# Fitting a nanobody to Immunity protein 50

A binder for this site on Immunity protein 50, from Flavobacterium terrigena, has a mixed surface to satisfy. Acidic side chains and an arginine lie among aromatic rings and aliphatic patches, largely on β-strands. Covering the greasy parts means taking water away from the charged ones, which then need partners of their own.

The target sequence: MLAPKNIGNSFYMIEEILNRYESFSDSLISKICYERSNQNDGKIEVFIRCMNAYNDYQFESIKLVLTDVIEFRLIENNPFSALVVNSALLIKQDDFIIIDFFPDIFNEGLKLNSESDFMIRAKGINYQVLK

The starting nanobody: QVQLVESGGGLVQAGGSLRLSCAASGITVSSYTMGWYRQAPGKERELVAGIFLRTGRSYYADSVKGRFTISRDNAKNTVYLQMNSLKPEDTAVYYCAARRIGYEEFDYWGQGTQVTVSS

The predicted pose of the binder on its target:
């Protein structure tokens, strides 16, 4: 009935991603691509195998696309389990988005991890379901 | 080797409660996730509840939300299913299951425990 509120792709898309994929709980990152085709345009694609809460928590593969990347951190400290995601934090802060794949986890929620091995700050986010 | 042993099944009247236990061996908290499935006669096995062991977050099938609670005890390496307000439709064999985080197939299953809810 009502169309989704279109106050910018980031607000609606963040809520959609978090709710559909259960904050990437029990997810596996299989591939990360960074591309800069313009001096001011950075793009990171993150390929994730994750549970879809809207499909009985069955796994599906998606490509998460971060656009206009401002900064990112990617450190592989333990290659055996470096890309296993217990839960991700995805928030909007002013005019940009932060996704932290290794946030600090508390009984009351998730917080940004200043020492996260994988975090991205960008202006846009979208996703595509893969097959 | 991973082994899962369920207990706590039985006969209970509608509206009653029952608590299932799944004792796990060969499981590490950081590497596995666990859940409960059930299968009624003539029906396909269905999800009841799951728990992300490291974060403690849980999820439920719509048919049991608000009535069932999944939990775990790290010291005992045990997962529980508290079933309240039981209905005859909850009658089934209940299975404990485990899988490695990042893999979609549950590789390990318990023997099952019968739950029968009489009207």
């Amino acid at each position: 009935m009502l169309a989704p509120k279109n106050i910018g792709n980031s607000f609606y898309m963040i809520e959609e991603i978090l709710n559909r994929y259960e904050s990437f709980s029990d997810s596996l990152i299989s591939k990360i691509c960074y591309e800069r085709s313009n001096q001011n345009d950075g793009k990171i694609e993150v390929f994730i195998r994750c549970m879809n809460a809207y499909n009985d928590y069955q796994f599906e593969s998606i490509k998460l696309v971060l656009t206009d990347v401002i900064e990112f951190r990617l450190i592989e400290n333990n290659p055996f389990s470096a890309l296993v995601v217990n839960s991700a934090l995805l928030i909007k802060q002013d005019d940009f988005i932060i996704i932290d794949f290794f946030p600090d986890i508390f009984n009351e929620g998730l917080k940004l991890n200043s020492e996260s091995d994988f975090m991205i700050r960008a202006k846009g986010i979208n996703y595509q379901v893969l097959k | 080797q991973v082994q899962l042993v369920e207990s706590g099944g039985g006969l209970v009247q509608a509206g009653g409660s029952l608590r299932l236990s799944c004792a796990a061996s060969g499981i590490t908290v950081s590497s596995y996730t666990m859940g409960w499935y059930r299968q009624a006669p003539g029906k396909e096995r269905e999800l009841v509840a799951g728990i992300f062991l490291r974060t403690g977050r849980s999820y439920y099938a719509d048919s049991v939300k608000g009535r069932f609670t999944i939990s775990r005890d790290n010291a005992k390496n045990t997962v529980y299913l508290q079933m309240n307000s039981l209905k005859p439709e909850d009658t089934a064999v209940y299975y404990c299951a485990a899988r490695r985080i990042g893999y979609e197939e549950f590789d390990y299953w318990g023997q099952g425990t019968q739950v029968t809810v009489s009207s």

Numbering runs sequentially along each chain, with no antibody scheme. Every structure and change in binding described here is a prediction, not a measurement.

At the start, the binder's CDR2 faces target E22, S25, D26, M51, Y57 and N86. Its CDR3 reaches target D26, R49, F59 and V84, and CDR1 also meets D26. Each design is built on and compared with the best one so far, called the parent.

## I101P

Binder I101, in CDR3, rests against target D26 and V84. Relative to the parent, predicted binding improves greatly, and P101 is carried forward.

Proline only grazes those residues, but the backbone of binder G102 now hydrogen-bonds to target D26. The backbone of binder D62 also bonds to target D56, although this brings like charges together. Proline restricts backbone motion, so it may hold CDR3 in a shape that suits the site.

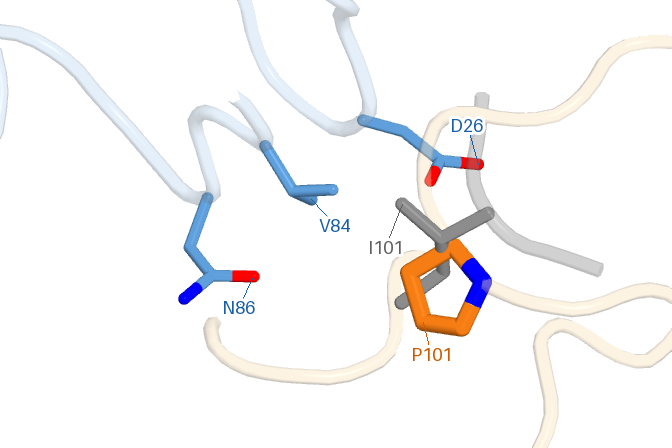
I101P near target D26, V84 and N86, with the old side chain gray, the new one orange and target residues blue. The close-ups each come from a single predicted structure, whose polar contacts are dashed; the text counts only contacts that most of the models share.

## F52R and G102L

Binder F52 spreads over target E22, S25, D26, M51 and Y57, while G102 makes its backbone bond to D26. With these edits in place, the binder is predicted to fall far short of the parent.

No reliable binding geometry emerges. Arginine might complement the acids, but it gives up a flat hydrophobic ring, and leucine adds bulk where there was none. Either could be responsible.

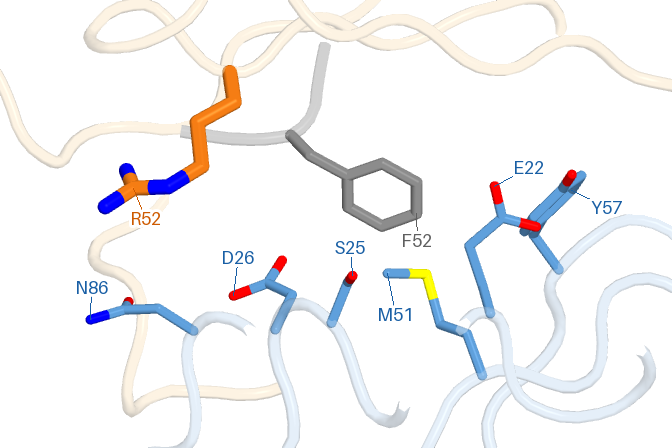
F52R, laid onto the parent's pose, with target E22, S25, D26, M51 and Y57.

## R54Y, Y59Q and Y103E

Binder R54 leans on target N86, binder Y59 covers target M51 and Y57, and binder Y103 brushes target L28. Against the target, this variant is predicted to perform far worse than the parent.

Its placement is uncertain. Losing the ring at 59 or adding an acid near an already acidic site could hurt, but the effects cannot be separated.

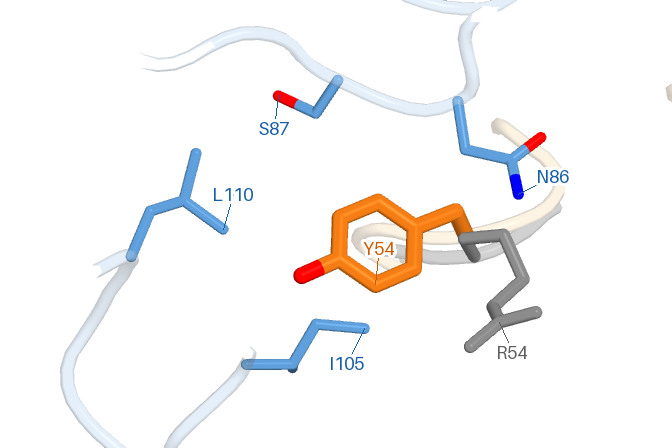
R54Y with target N86, S87, I105 and L110.

## P101F

Binder P101 sits lightly against target D26 and V84. With phenylalanine there, computed binding deteriorates sharply from the parent's level.

The ring presses against both residues and reaches target N86. Meanwhile, binder F52 loses target Y57, and binder D62 moves away from target D56. Loop shape seems to matter more here than contact area, consistent with proline also beating isoleucine.

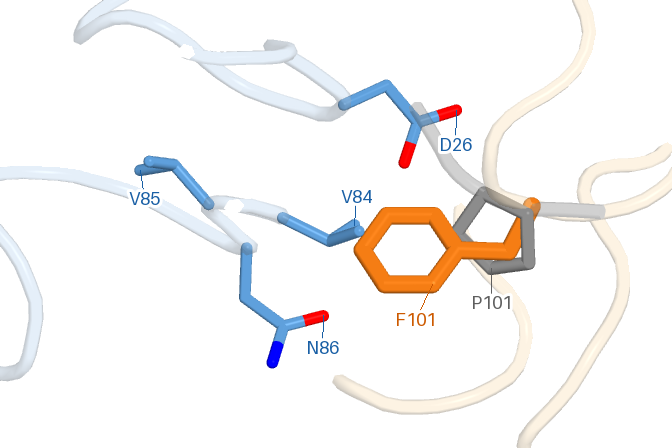
P101F with target D26, V84, V85 and N86.

## R54K, Y103W and E104P

Binder R54 touches target N86, and Y103 skims target L28. Binder E104 forms a salt bridge with target R49 and lies against target F59. With all three edited, the binder appears in the model to underperform the parent.

K54 keeps the N86 contact, and W103 only grazes target F59. P104 still touches R49 and F59 but has no charge to offer. The missing salt bridge is a plausible cause, though it is not isolated.

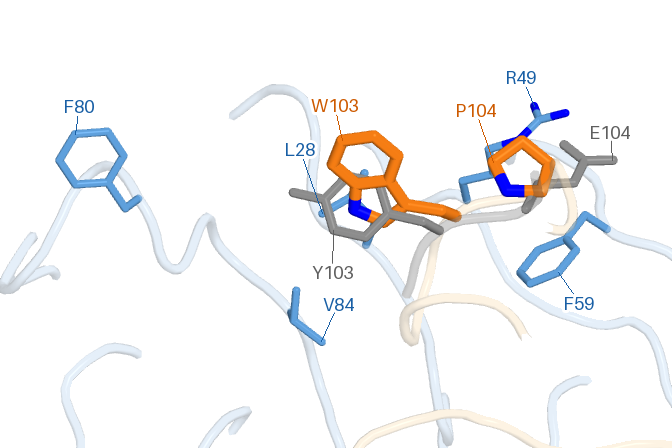
E104P and Y103W with target L28, R49, F59, F80 and V84.

## G102S and Y103W

Binder G102 bonds to target D26 through its backbone, and Y103 has slight contact with target L28. The variant is predicted to perform much worse than the parent.

S102 brushes target L28 and V84 without the D26 bond, W103 finds no lasting partner, and binder D62 loses target D56. Glycine may permit a backbone conformation that serine disfavors, although tryptophan could share the blame.

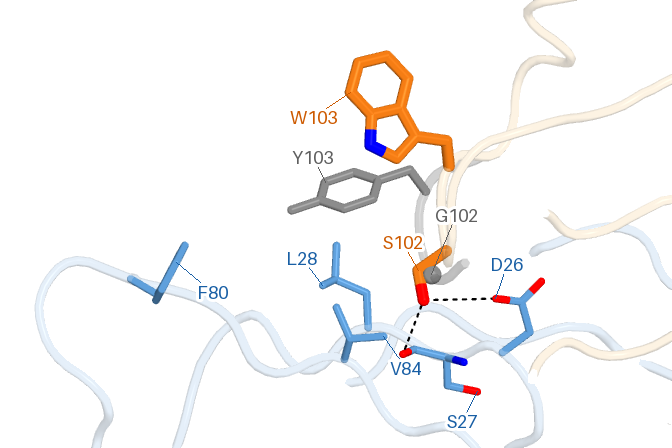
G102S and Y103W with target D26, S27, L28, F80 and V84.

## F52V, Y59P and E104L

Binder F52 and Y59 both cover target M51 and Y57, while binder E104 pairs with target R49. Relative to the parent, predicted binding drops steeply.

The model cannot settle on a complex. The edits remove aromatic surface and a charge pair together, and proline may also disturb the binder strand that carries position 59.

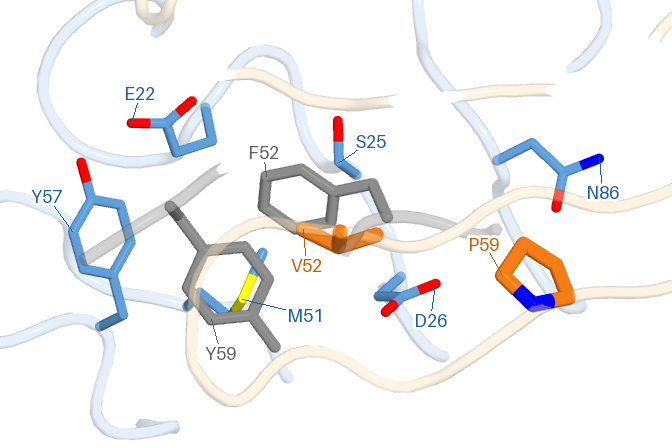
F52V and Y59P with target E22, S25, D26, M51 and Y57.

## T33M, R54I and R57S

Binder T33 hydrogen-bonds to target D26, R54 rests on target N86, and binder R57 forms a salt bridge with target E22. With these edits in place, the binder is expected to bind less well than the parent.

I54 still meets N86, but S57 leaves E22 unpaired and M33 touches D26 without bonding. Target D26 also loses its salt bridge with binder R99 and its bond to G102. Depriving both acids of polar partners probably contributes.

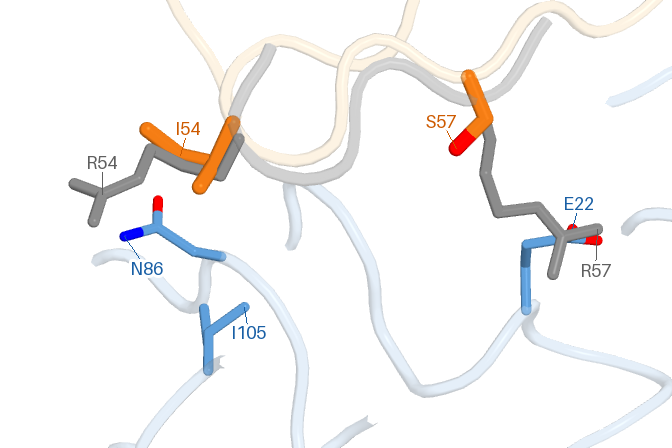
R54I and R57S with target E22, N86 and I105.

## L53S and R54F

Binder L53 has no consistent target contact, and R54 lies against target N86. Against the target, this variant is predicted to perform better than the parent, and both edits are carried forward.

F54 keeps N86 and extends to target I105, while S53 makes no regular contact. Binder F52 loses target Y57, and the bonds from binder D62 to target D56 and from G102 to target D26 drop out. The added hydrophobic contact may help, but the contacts alone do not establish which edit matters.

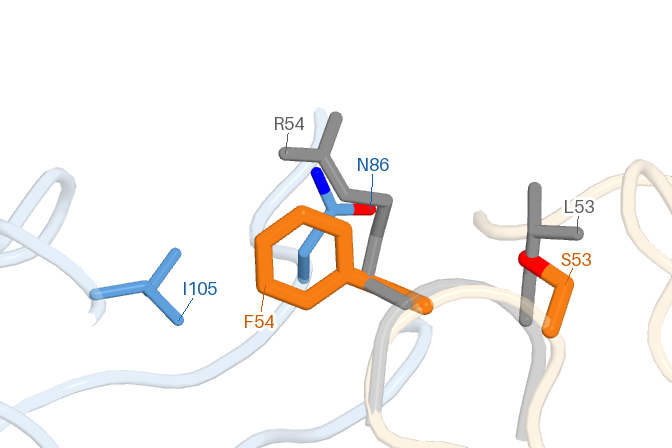
R54F and L53S with target N86 and I105.

## F52N

In this parent, binder F52 lies across target S25, D26 and M51. With asparagine there, predicted binding deteriorates greatly.

N52 hydrogen-bonds to S25 but gives up the ring's packing. As a lone edit, it suggests that a small polar group cannot replace broad coverage of this patch.

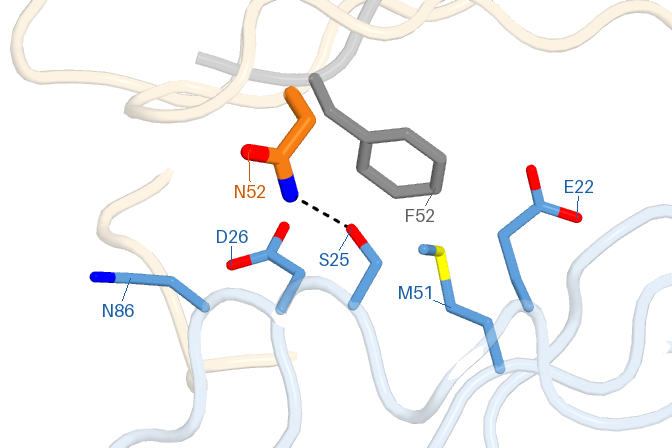
F52N with target E22, S25, D26, M51 and N86.

## F52Y, Y59N and E104Y

Binder F52 covers target S25, D26 and M51, binder Y59 meets target M51 and Y57, and E104 pairs with target R49. With these edits, the binder is predicted to lag far behind the parent.

No dependable pose is found. Tyrosine at 52 adds only a hydroxyl, but it arrives with the loss of another ring and a salt bridge, so its own effect is unknown.

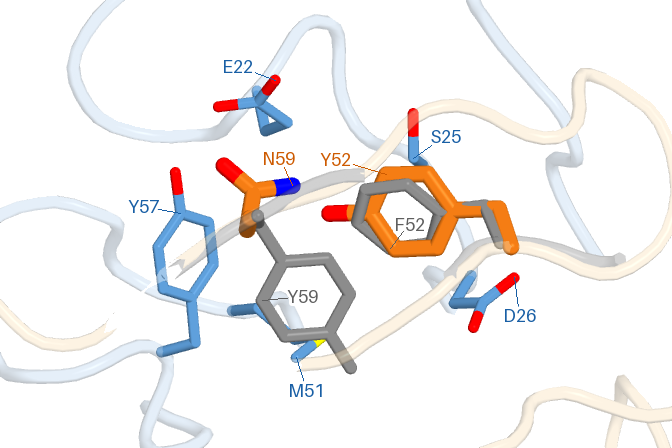
F52Y and Y59N, laid onto the parent's pose, with target E22, S25, D26, M51 and Y57.

## R99I

Binder R99 forms a salt bridge with target D26 and rests against target F59. The R99I variant is predicted to perform worse than the parent.

Isoleucine keeps only F59, and the binder shifts. Its T33 reaches target M51, F52 regains target Y57, and the S53 backbone bonds to D26. However, binder Y59 leaves M51, and G102 loses a backbone-to-backbone bond that it makes with D26 in the parent. Arginine's reach and charge probably help seat CDR3.

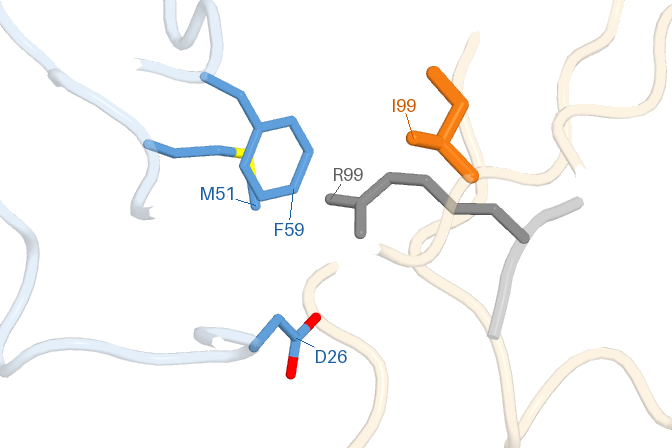
R99I with target D26, M51 and F59.

## R57M, Y59N and Y103F

Binder R57 pairs with target E22, binder Y59 covers target M51 and Y57, and Y103 just reaches target F59. Relative to the parent, computed binding falls sharply.

The complex is too uncertain to read contacts from. Losing the charge at 57 and the ring at 59 seems likelier to matter than trimming a hydroxyl from peripheral 103.

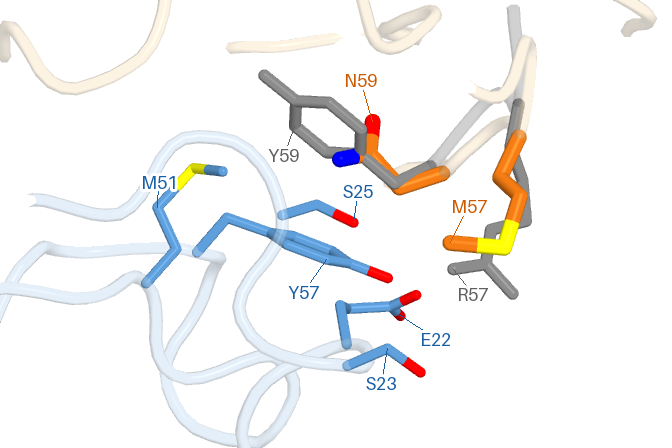
R57M and Y59N with target E22, S23, S25, M51 and Y57.

## E104F

Binder E104 bridges to target R49 and lies beside target F59. With E104F in place, the binder is predicted to underperform the parent by a wide margin.

The ring contacts target L28, R49 and F59, but the salt bridge is gone, as is the backbone bond between binder G102 and target D26. Extra hydrophobic contact apparently cannot replace the charge pair, which fits the earlier designs that removed this acid.

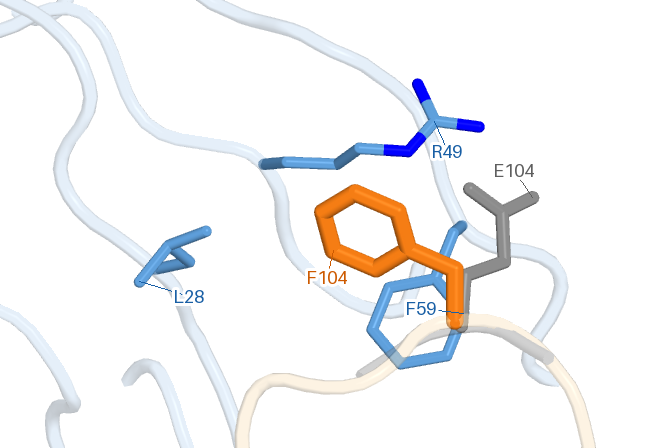
E104F with target L28, R49 and F59.

## R57K, Y59M and G102A

Binder R57 pairs with target E22, binder Y59 sits on target M51 and Y57, and G102 bonds backbone to backbone with target D26. This variant is predicted to perform worse than the parent.

K57 keeps the salt bridge and M59 keeps both neighbors. A102 has a backbone bond to D26 and touches target V84, while binder F54 loses target I105. So much is preserved that the contacts do not clearly explain the decline.

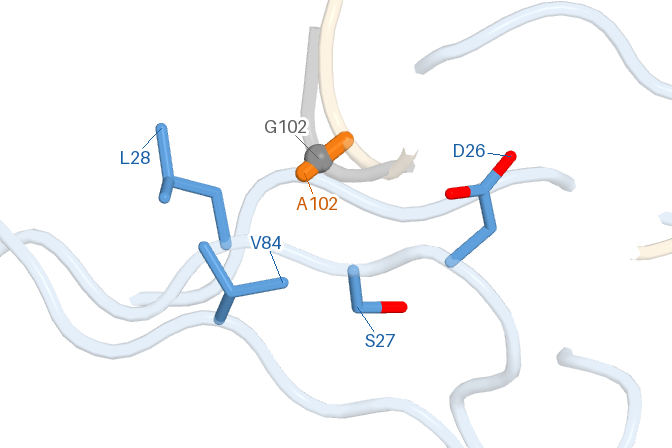
G102A with target D26, S27, L28 and V84.

## R57F, P101K and E104F

Binder R57 and E104 pair with target E22 and R49 respectively, and P101 rests on target D26. Relative to the parent, predicted binding deteriorates severely.

No trustworthy arrangement appears. Both charge pairs are removed along with proline's constraint, and E104F alone already carries a large predicted cost.

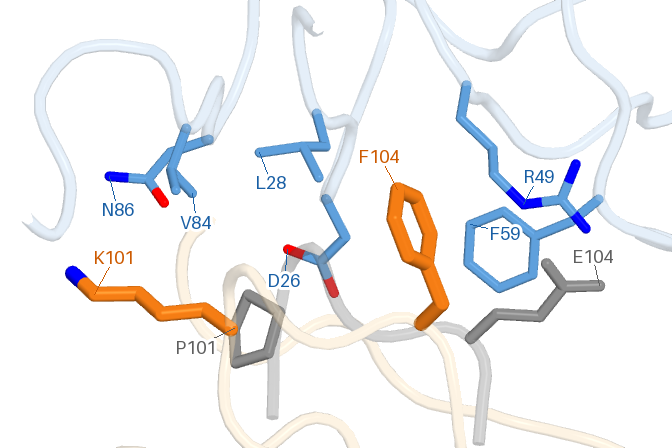
E104F and P101K with target D26, L28, R49, F59, V84 and N86.

## T33G, F54R and S58A

Binder T33 hydrogen-bonds to target D26, F54 touches target N86 and I105, and S58 has no stable target contact. With these edits in place, the binder is predicted to outbind the parent, and all three are kept.

G33 only brushes D26, R54 retains N86, and A58 stays clear of the target. Binder S53 now bonds to D26 through both backbone and side chain, and F52 regains target Y57. Binder R99 loses its D26 salt bridge, and binder Y59 leaves target M51. Removing threonine may make room for S53 to engage D26, though no edit is isolated.

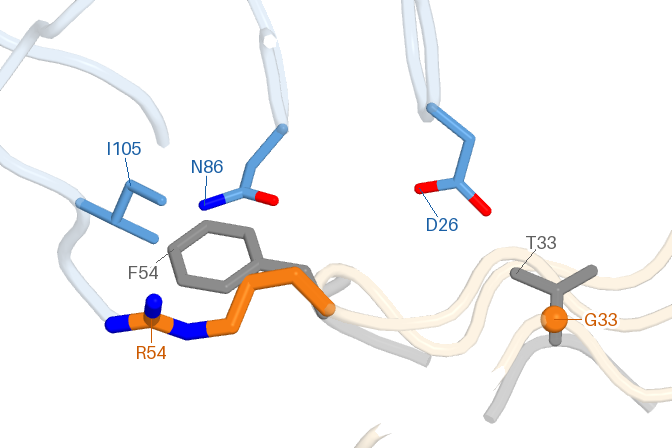
F54R and T33G with target D26, N86 and I105.

## The resulting nanobody

That last design is the best overall, with a confidently modelled interface and predicted binding far better than at the start. It carries T33G, L53S, S58A and I101P, with position 54 back at arginine.

Its sequence: QVQLVESGGGLVQAGGSLRLSCAASGITVSSYGMGWYRQAPGKERELVAGIFSRTGRAYYADSVKGRFTISRDNAKNTVYLQMNSLKPEDTAVYYCAARRPGYEEFDYWGQGTQVTVSS

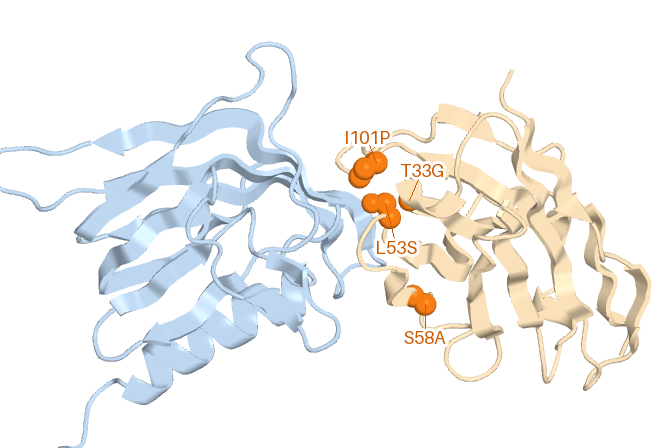
The final complex, with the target pale blue, the binder pale orange and side chains that differ from the start as orange spheres.

## What this target wants

The predictions favor hydrogen-bond partners around target D26, supplied here by binder S53 and the G102 backbone. Proline at 101 gives the clearest single gain, and every design that replaces G102 fares worse, though always alongside other edits.

They also favor complementary charges, with binder E104 facing target R49 and binder R57 facing target E22. Arginine at 99, against target F59, beats isoleucine, although its salt bridge is absent from the final design.

The favored aromatic cover comes from binder F52, across target E22, S25, D26, M51 and Y57. Binder Y59 and framework L47 add contact with target Y57, though Y59 is never edited alone. Position 54, beside target N86, appears more flexible, since arginine and phenylalanine both occur in improved designs.

The predictions argue against a bulky residue at 101, a small polar one at 52, and trading the acid at 104 for hydrophobic surface. At this site, touching more of the target counts for little if a charge pair or the fit of CDR3 is lost.